Biochemist: The target is a beta/gamma crystallin from Roseobacteraceae: MQKVYVLAGVVALVACSNGMSTVSATPVTVEPGELFWAKNTMAERTGRPGGAQFRNMFVADLSNGDRVYCGEMKVSDGQNSFQGYVPFYMRHSRSVVKAVNWSPESADFSERKCGEARSGQLRINEL

The starting minibinder is: SELERRAARYRARLRDLKRAQEKTFFPPRSSSSGSPAAKAEEAAEFERLKELYEETLRKLQRVLAEIERERREAAQ

Co-folded model of the target and the binder:
Amino acid sequence: MQKVYVLAGVVALVACSNGMSTVSATPVTVEPGELFWAKNTMAERTGRPGGAQFRNMFVADLSNGDRVYCGEMKVSDGQNSFQGYVPFYMRHSRSVVKAVNWSPESADFSERKCGEARSGQLRINEL
Amino acid sequence: SELERRAARYRARLRDLKRAQEKTFFPPRSSSSGSPAAKAEEAAEFERLKELYEETLRKLQRVLAEIERERREAAQ
Repeated sequence: MQKVYVLAGVVALVACSNGMSTVSATPVTVEPGELFWAKNTMAERTGRPGGAQFRNMFVADLSNGDRVYCGEMKVSDGQNSFQGYVPFYMRHSRSVVKAVNWSPESADFSERKCGEARSGQLRINEL
Repeated sequence: SELERRAARYRARLRDLKRAQEKTFFPPRSSSSGSPAAKAEEAAEFERLKELYEETLRKLQRVLAEIERERREAAQ
């Protein structure tokens, strides 16, 4: 059936309501050096450079040009030490860390955001 | 203390090295990138920065361990 294409499908949906938007997330394989950088960036946020172990890391490109790093991390000592591995989430935009979560208190948030990224769509605050 | 000042200098150096590493992955490029020579040069620069980072980190960890030892002794 031939039909007139309406311009409704041409409007780019810029979901800027309250600064929140939904972007697509595409899994990517990155160079080992980028993972080294990401791990060190996460460890720095714990206050114990070099004091974290990582596993099950996953990286995704976002359609807005950001990159997301997910996985599990274990912090060994200090005020931020905790038992076992906990999920972490980091979003990085043009040399700026835009979001970071790595603690047991934020584990549900990290799990949810990383699950969103694995599913192909992620809701972010672009501000 | 002198140890705490040294630790602060090492932390600052680690931060600078991390920023330099970021430029090998997320550089704003003015034109096309991806020439084999340019990629090889970026990879070599990253390896050099990684070696410097690891060395500086070892130095920081030694200083932090000494600070902890002195604090434990002062608390006794």

All structures and outcomes here are computed predictions, not measurements.

Explain briefly how the binder mutations L14M/K50L change binding.

Structural biologist: Leu14 in helix 1 grazes target Pro49, and Lys50 in helix 2 rests on target Phe36. The pair is predicted to erode binding. The mutant has no reliable pose, so neither mutation can be singled out.

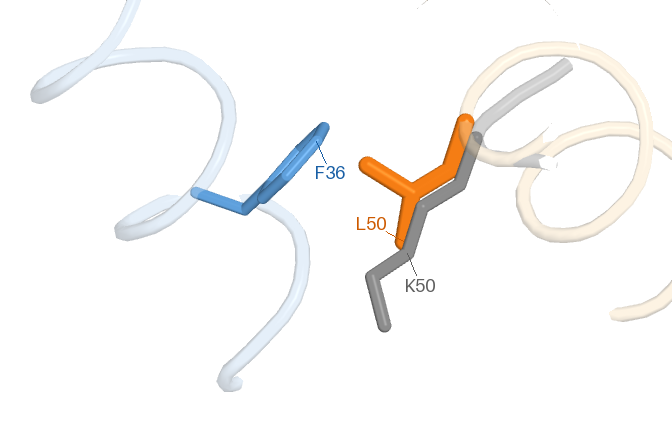
K50L overlaid on the earlier pose near target Phe36, with the old side chain gray, the new orange and the target blue. Throughout, dashed lines are the polar contacts of just the one model drawn; only those that persist from model to model count as bonds in the text.

Biochemist: Is K50H/Q61I likely to strengthen binding?

Structural biologist: Both sit in helix 2, Lys50 against target Phe36 and Gln61 skimming target Pro49 and Gly50. No, predicted binding weakens, with no dependable pose. Lys50 is replaced again, hinting that its long, flexible chain matters.

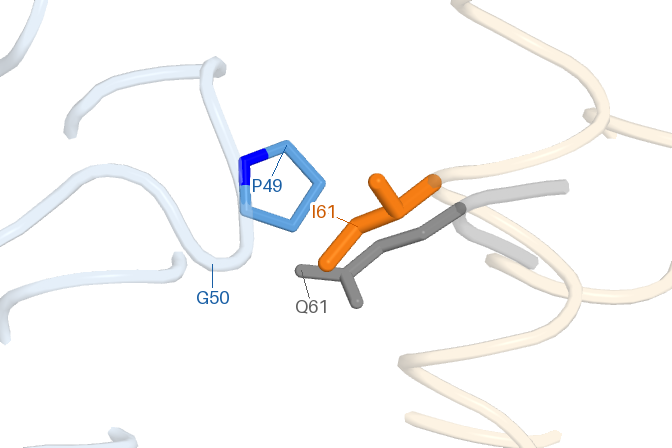
Q61I beside target Pro49 and Gly50.

Biochemist: Does F25Q/F26N improve or worsen binding?

Structural biologist: Phe25 in helix 1 covers target Gly33, Glu34 and Trp37, and the loop's Phe26 meets target Trp37 and His92. Predicted binding worsens greatly. No convincing pose remains, perhaps because polar amides cannot replace that hydrophobic surface.

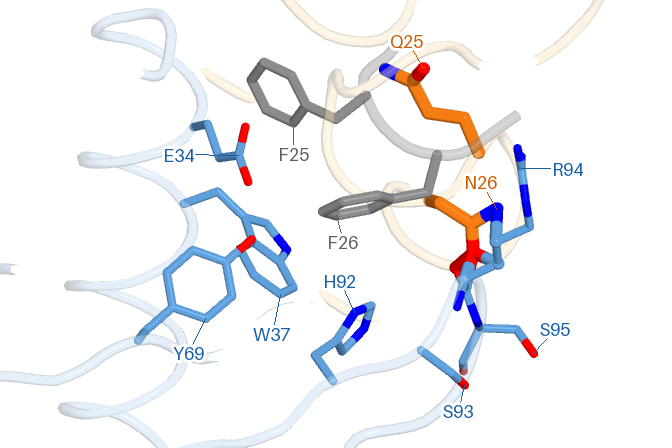
F25Q/F26N near target Glu34, Trp37 and His92.

Biochemist: Rate R11M/Q21A as positive, negative or null for affinity.

Structural biologist: In helix 1, Arg11 brushes target Gly47 and Pro49, and Gln21 brushes target Phe36 and Trp37. The prediction is negative. The mutant cannot be placed reliably, which such light contacts don't explain.

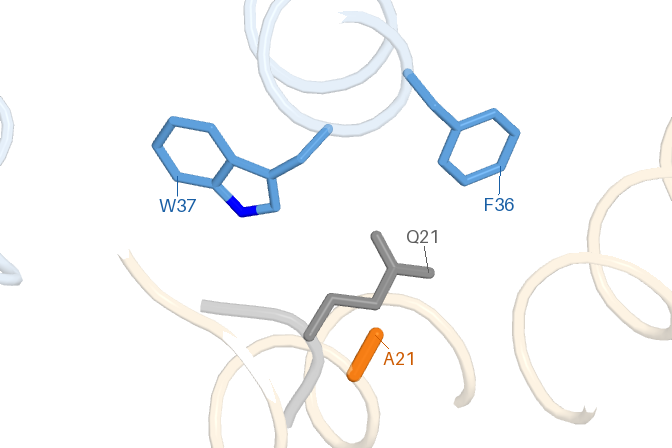
Q21A beside target Phe36 and Trp37.

Biochemist: Does R15N/Y53A show enhanced affinity over the template, our best design so far?

Structural biologist: Arg15 in helix 1 just reaches target Glu44, while Tyr53 in helix 2 lies against target Phe36 and Asn40. No, computed affinity is diminished and the pose uncertain, possibly from losing the ring's packing.

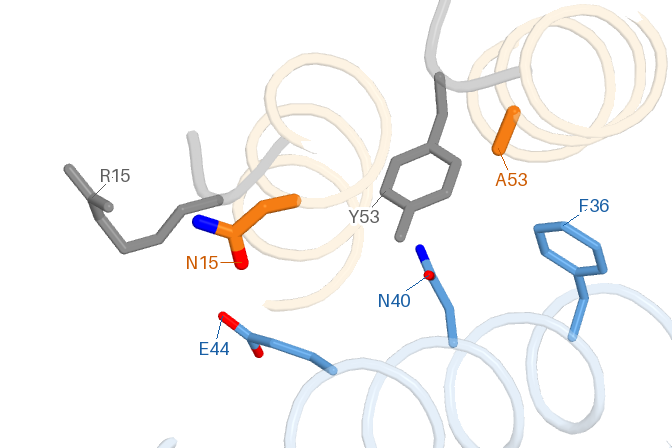
R15N/Y53A with target Phe36, Asn40 and Glu44.

Biochemist: How does K50H/Y53F change binding?

Structural biologist: Both original residues lean on target Phe36, and Tyr53 also on target Asn40. Modelled binding erodes sharply, with no trustworthy pose. The lysine, the tyrosine hydroxyl or both may matter. The starting design remains the template.

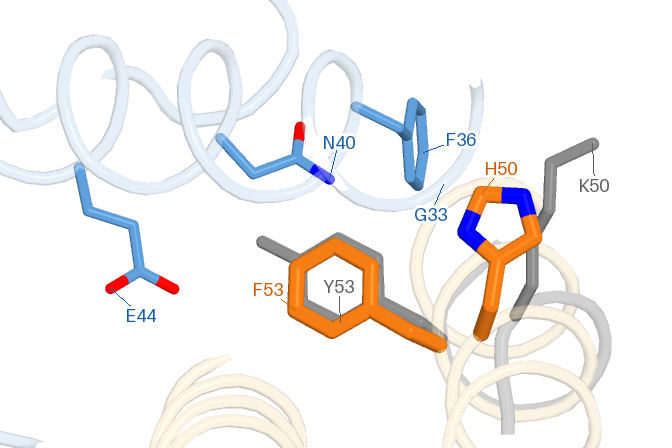
K50H/Y53F near target Phe36 and Asn40.

Biochemist: Is E22F/F25L likely to strengthen binding?

Structural biologist: Glu22 in helix 1 touches and hydrogen-bonds to target Trp37, and Phe25 covers target Gly33, Glu34 and Trp37. Yes, a large gain is predicted, making this the template. Phe22 spreads across target Trp37, His92, Arg94 and Ser95, while Leu25 retains target Glu34 and Trp37. The new ring's broad packing plausibly outweighs the lost hydrogen bond, though the two mutations act together.

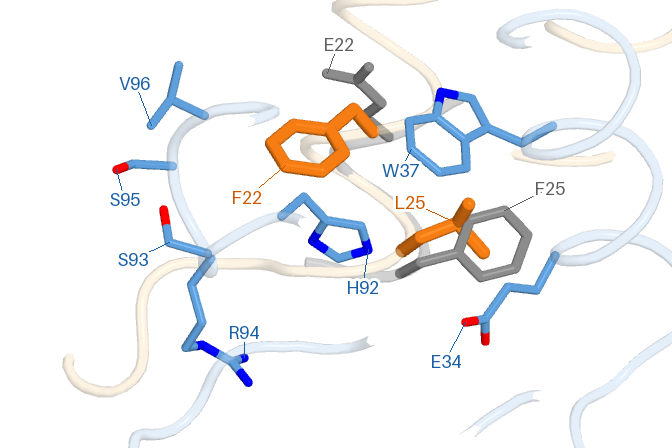
E22F/F25L with target Glu34, Trp37 and His92 through Val96.

Biochemist: Can you tell me whether R11M/Q21V improves or worsens binding?

Structural biologist: Arg11 still skims target Gly47 and Pro49, and Gln21 target Phe36 and Trp37. Predicted binding is far worse. Val21 meets target Trp37, but Met11 finds no steady partner, and the binder loop loses its packing on target His92 and a hydrogen bond to target Arg94. R11M now features in two setbacks, making it suspect.

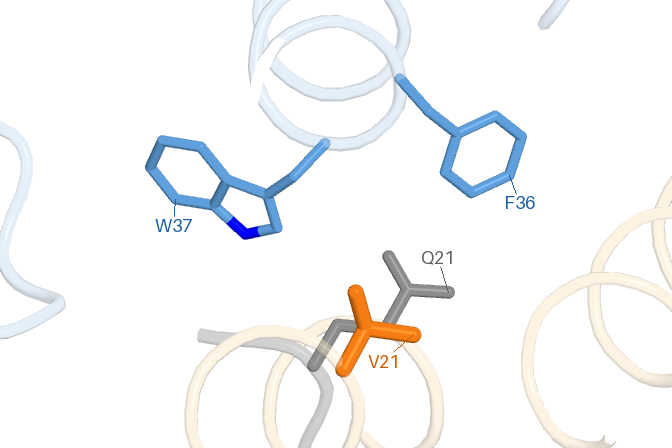
Q21V beside target Phe36 and Trp37.

Biochemist: How would you rate Q21E/E54K for affinity?

Structural biologist: Gln21 grazes target Phe36 and Trp37, and Glu54 in helix 2 rests on that same Phe36. Null, by prediction, so the template stays. Both replacements keep those contacts, and binder Tyr53 adds a hydrogen bond to target Glu44. Position 54 may pack through its carbon chain, whichever charge it carries.

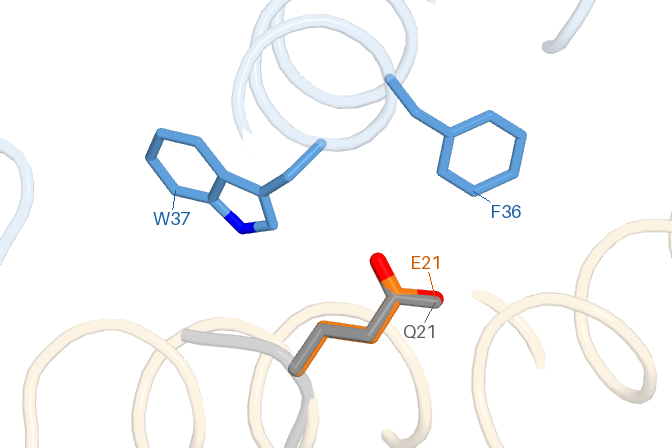
Q21E beside target Phe36 and Trp37.

Biochemist: Does F22K/S30G show enhanced affinity over the template?

Structural biologist: Phe22 contacts target Trp37, His92, Arg94 and Ser95, while the loop's Ser30 has no steady partner. No, expected affinity is diminished. Lys22 keeps target Trp37 and hydrogen-bonds to the target's Ser95 backbone, but gives up His92 and Arg94. Gly30 stays unengaged, so the narrower packing is the likelier cause.

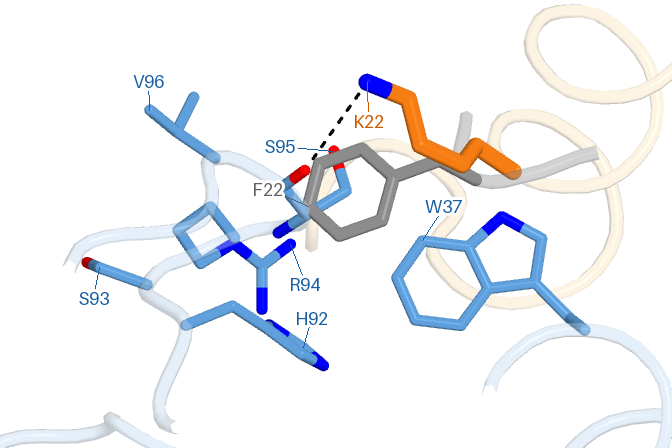
F22K with target Trp37 and His92 through Val96.

Biochemist: Explain how F22K/R29P changes binding.

Structural biologist: Phe22 fills that same patch, and the loop's Arg29 touches target Arg94 despite their like charges. The pair erodes predicted binding. Lys22 again covers less, Pro29 has no steady contact, and binder Pro27 loses its backbone hydrogen bond to target Arg94. Any relief from repulsion seems insufficient to compensate.

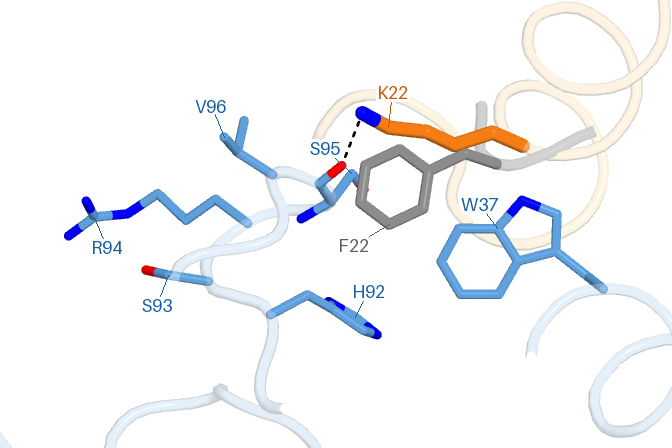
F22K near target Trp37, Arg94 and Ser95.

Biochemist: Is K18L/F22K likely to strengthen binding?

Structural biologist: Lys18 in helix 1 touches target Asn40, salt-bridges to target Glu44 and makes a backbone hydrogen bond to target Trp37, which Phe22 also covers. Yes, predicted binding is far stronger, and this becomes the template. Leu18 keeps the backbone bond and packs against target Trp37, Asn40 and Glu44, while binder Arg15 takes over the salt bridge. Lys22 meets target Trp37, His92 and the Ser93 backbone. Since F22K accompanies two setbacks, leucine's nonpolar packing probably drives the gain.

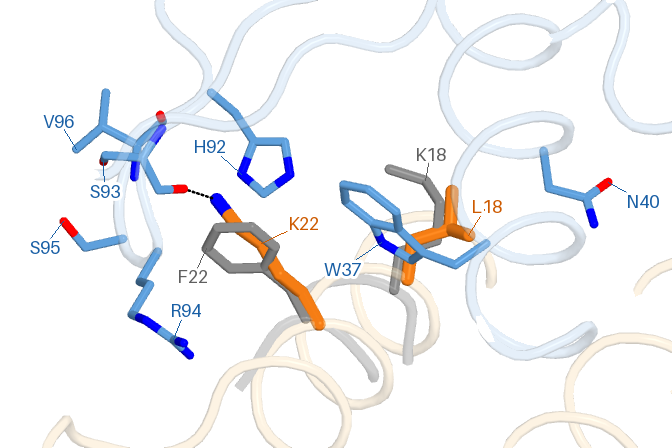
K18L/F22K with target Trp37, Asn40, His92 and Ser93.

Biochemist: Does E2D/R11K improve or worsen binding?

Structural biologist: Glu2, early in helix 1, has no steady contact, and Arg11 now hydrogen-bonds to the backbone of target Gly47. Neither; the prediction is neutral and the template stays. Asp2 remains free, and Lys11 rests on target Pro49, perhaps an even trade.

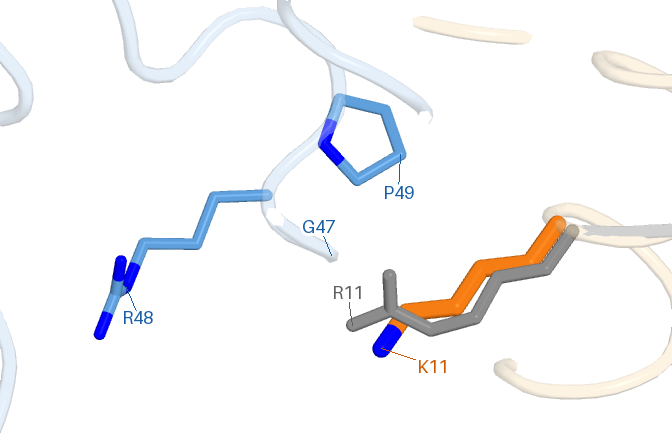
R11K beside target Gly47, Arg48 and Pro49.

Biochemist: Rate R15H/Q21I for affinity.

Structural biologist: Arg15 salt-bridges to target Glu44, and Gln21 brushes target Phe36 and Trp37. Null is predicted, so neither is kept. His15 hydrogen-bonds to target Glu44 and Ile21 meets target Trp37, but binder Leu18 loses its backbone bond. Gains and losses may cancel.

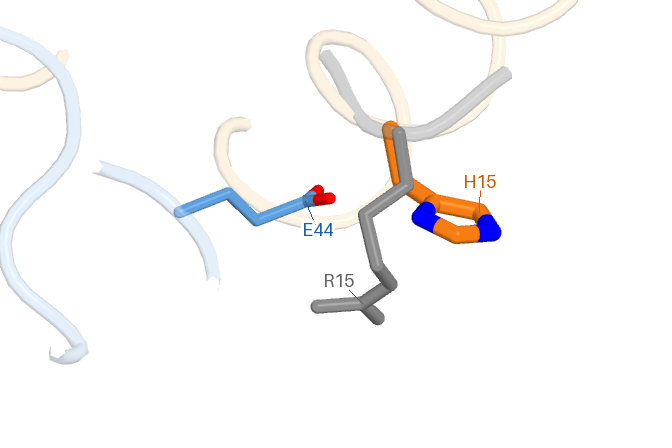
R15H beside target Glu44.

Biochemist: Does Q21D/L25V show enhanced affinity?

Structural biologist: Gln21 lies at the edge of target Phe36 and Trp37, and Leu25 presses on target Glu34 and Trp37. No, computed affinity is greatly diminished. The pose shifts, Asp21 has no steady partner, Val25 keeps only target Trp37, and binder Lys22 slips off that ring. Both shorter side chains may lack the necessary reach.

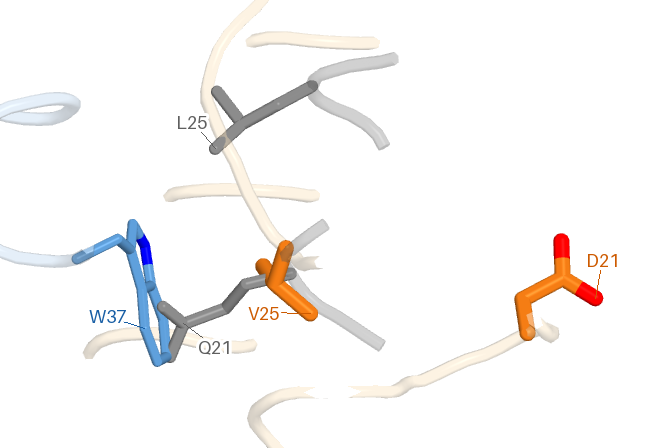
Q21D/L25V near target Trp37, with the old binder overlaid on the new pose.

Biochemist: How does R15K/F26G change binding?

Structural biologist: Arg15 pairs with target Glu44, and Phe26 nestles among target Glu34, Trp37, His92 and Arg94. Predicted binding erodes severely, leaving no reliable pose. Lysine preserves the charge, so I suspect the missing ring and a looser loop.

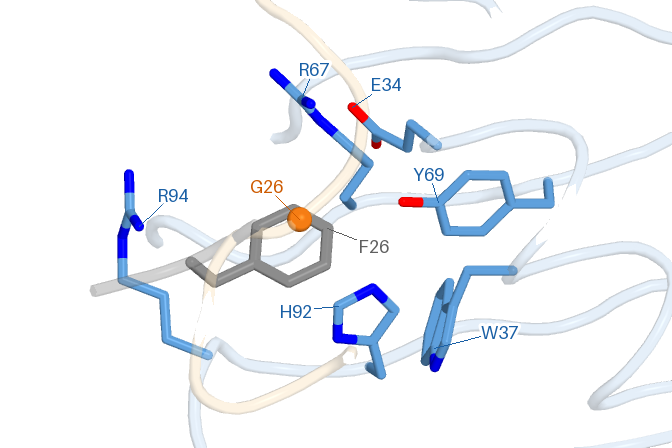
F26G overlaid on the earlier pose near target Glu34, Trp37, His92 and Arg94.

Biochemist: Is R11K/K22F likely to strengthen binding?

Structural biologist: Arg11 bonds to the backbone of target Gly47, while Lys22 touches target Trp37 and His92 and bonds to the target's Ser93 backbone. Yes, predicted binding improves, and both are kept. Lys11 only grazes target Gly47, but Phe22 spans target Trp37, His92, Arg94, Ser95 and Val96. R11K looks neutral alongside E2D, so the ring probably deserves the credit.

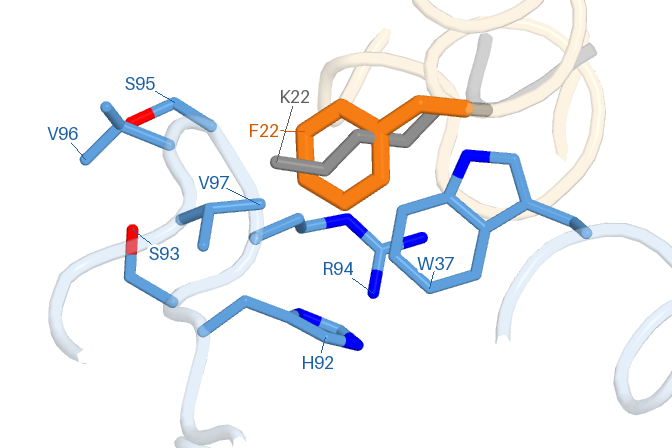
K22F with target Trp37 and His92 through Val97.

Biochemist: Which design ranks highest overall?

Structural biologist: The one carrying R11K/K18L/E22F/F25L, predicted to bind far better than the start: SELERRAARYKARLRDLLRAQFKTLFPPRSSSSGSPAAKAEEAAEFERLKELYEETLRKLQRVLAEIERERREAAQ

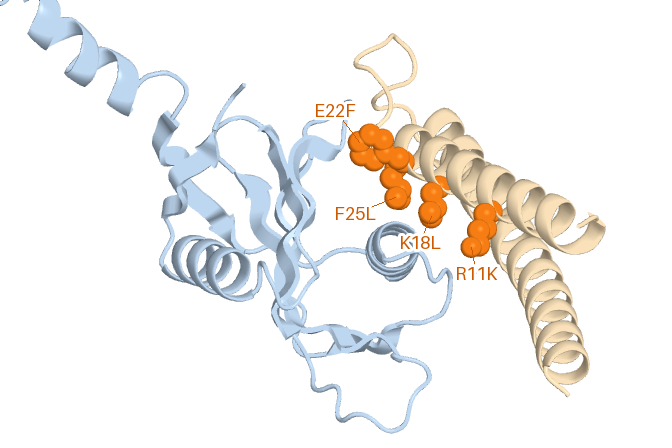
The final complex, target pale blue and binder pale orange, with side chains that differ from the start as orange spheres.

Biochemist: What does this target want from a binder?

Structural biologist: The predictions favor hydrophobic packing around target Trp37, with binder leucines at 18 and 25, and phenylalanines at 22 and 26 reaching target His92. They also favor a polar partner for target Glu44, either arginine or histidine at 15, and a positive residue at 11. On helix 2, they favor keeping Lys50 and Tyr53 against target Phe36, while the unvaried Leu57 and Leu60 cover target Pro49.

Binder position 21 appears to tolerate glutamate or isoleucine, and 54 lysine. The predictions argue against removing the ring at 26, putting valine or glutamine at 25, or putting methionine at 11, although each warning rests on paired mutations.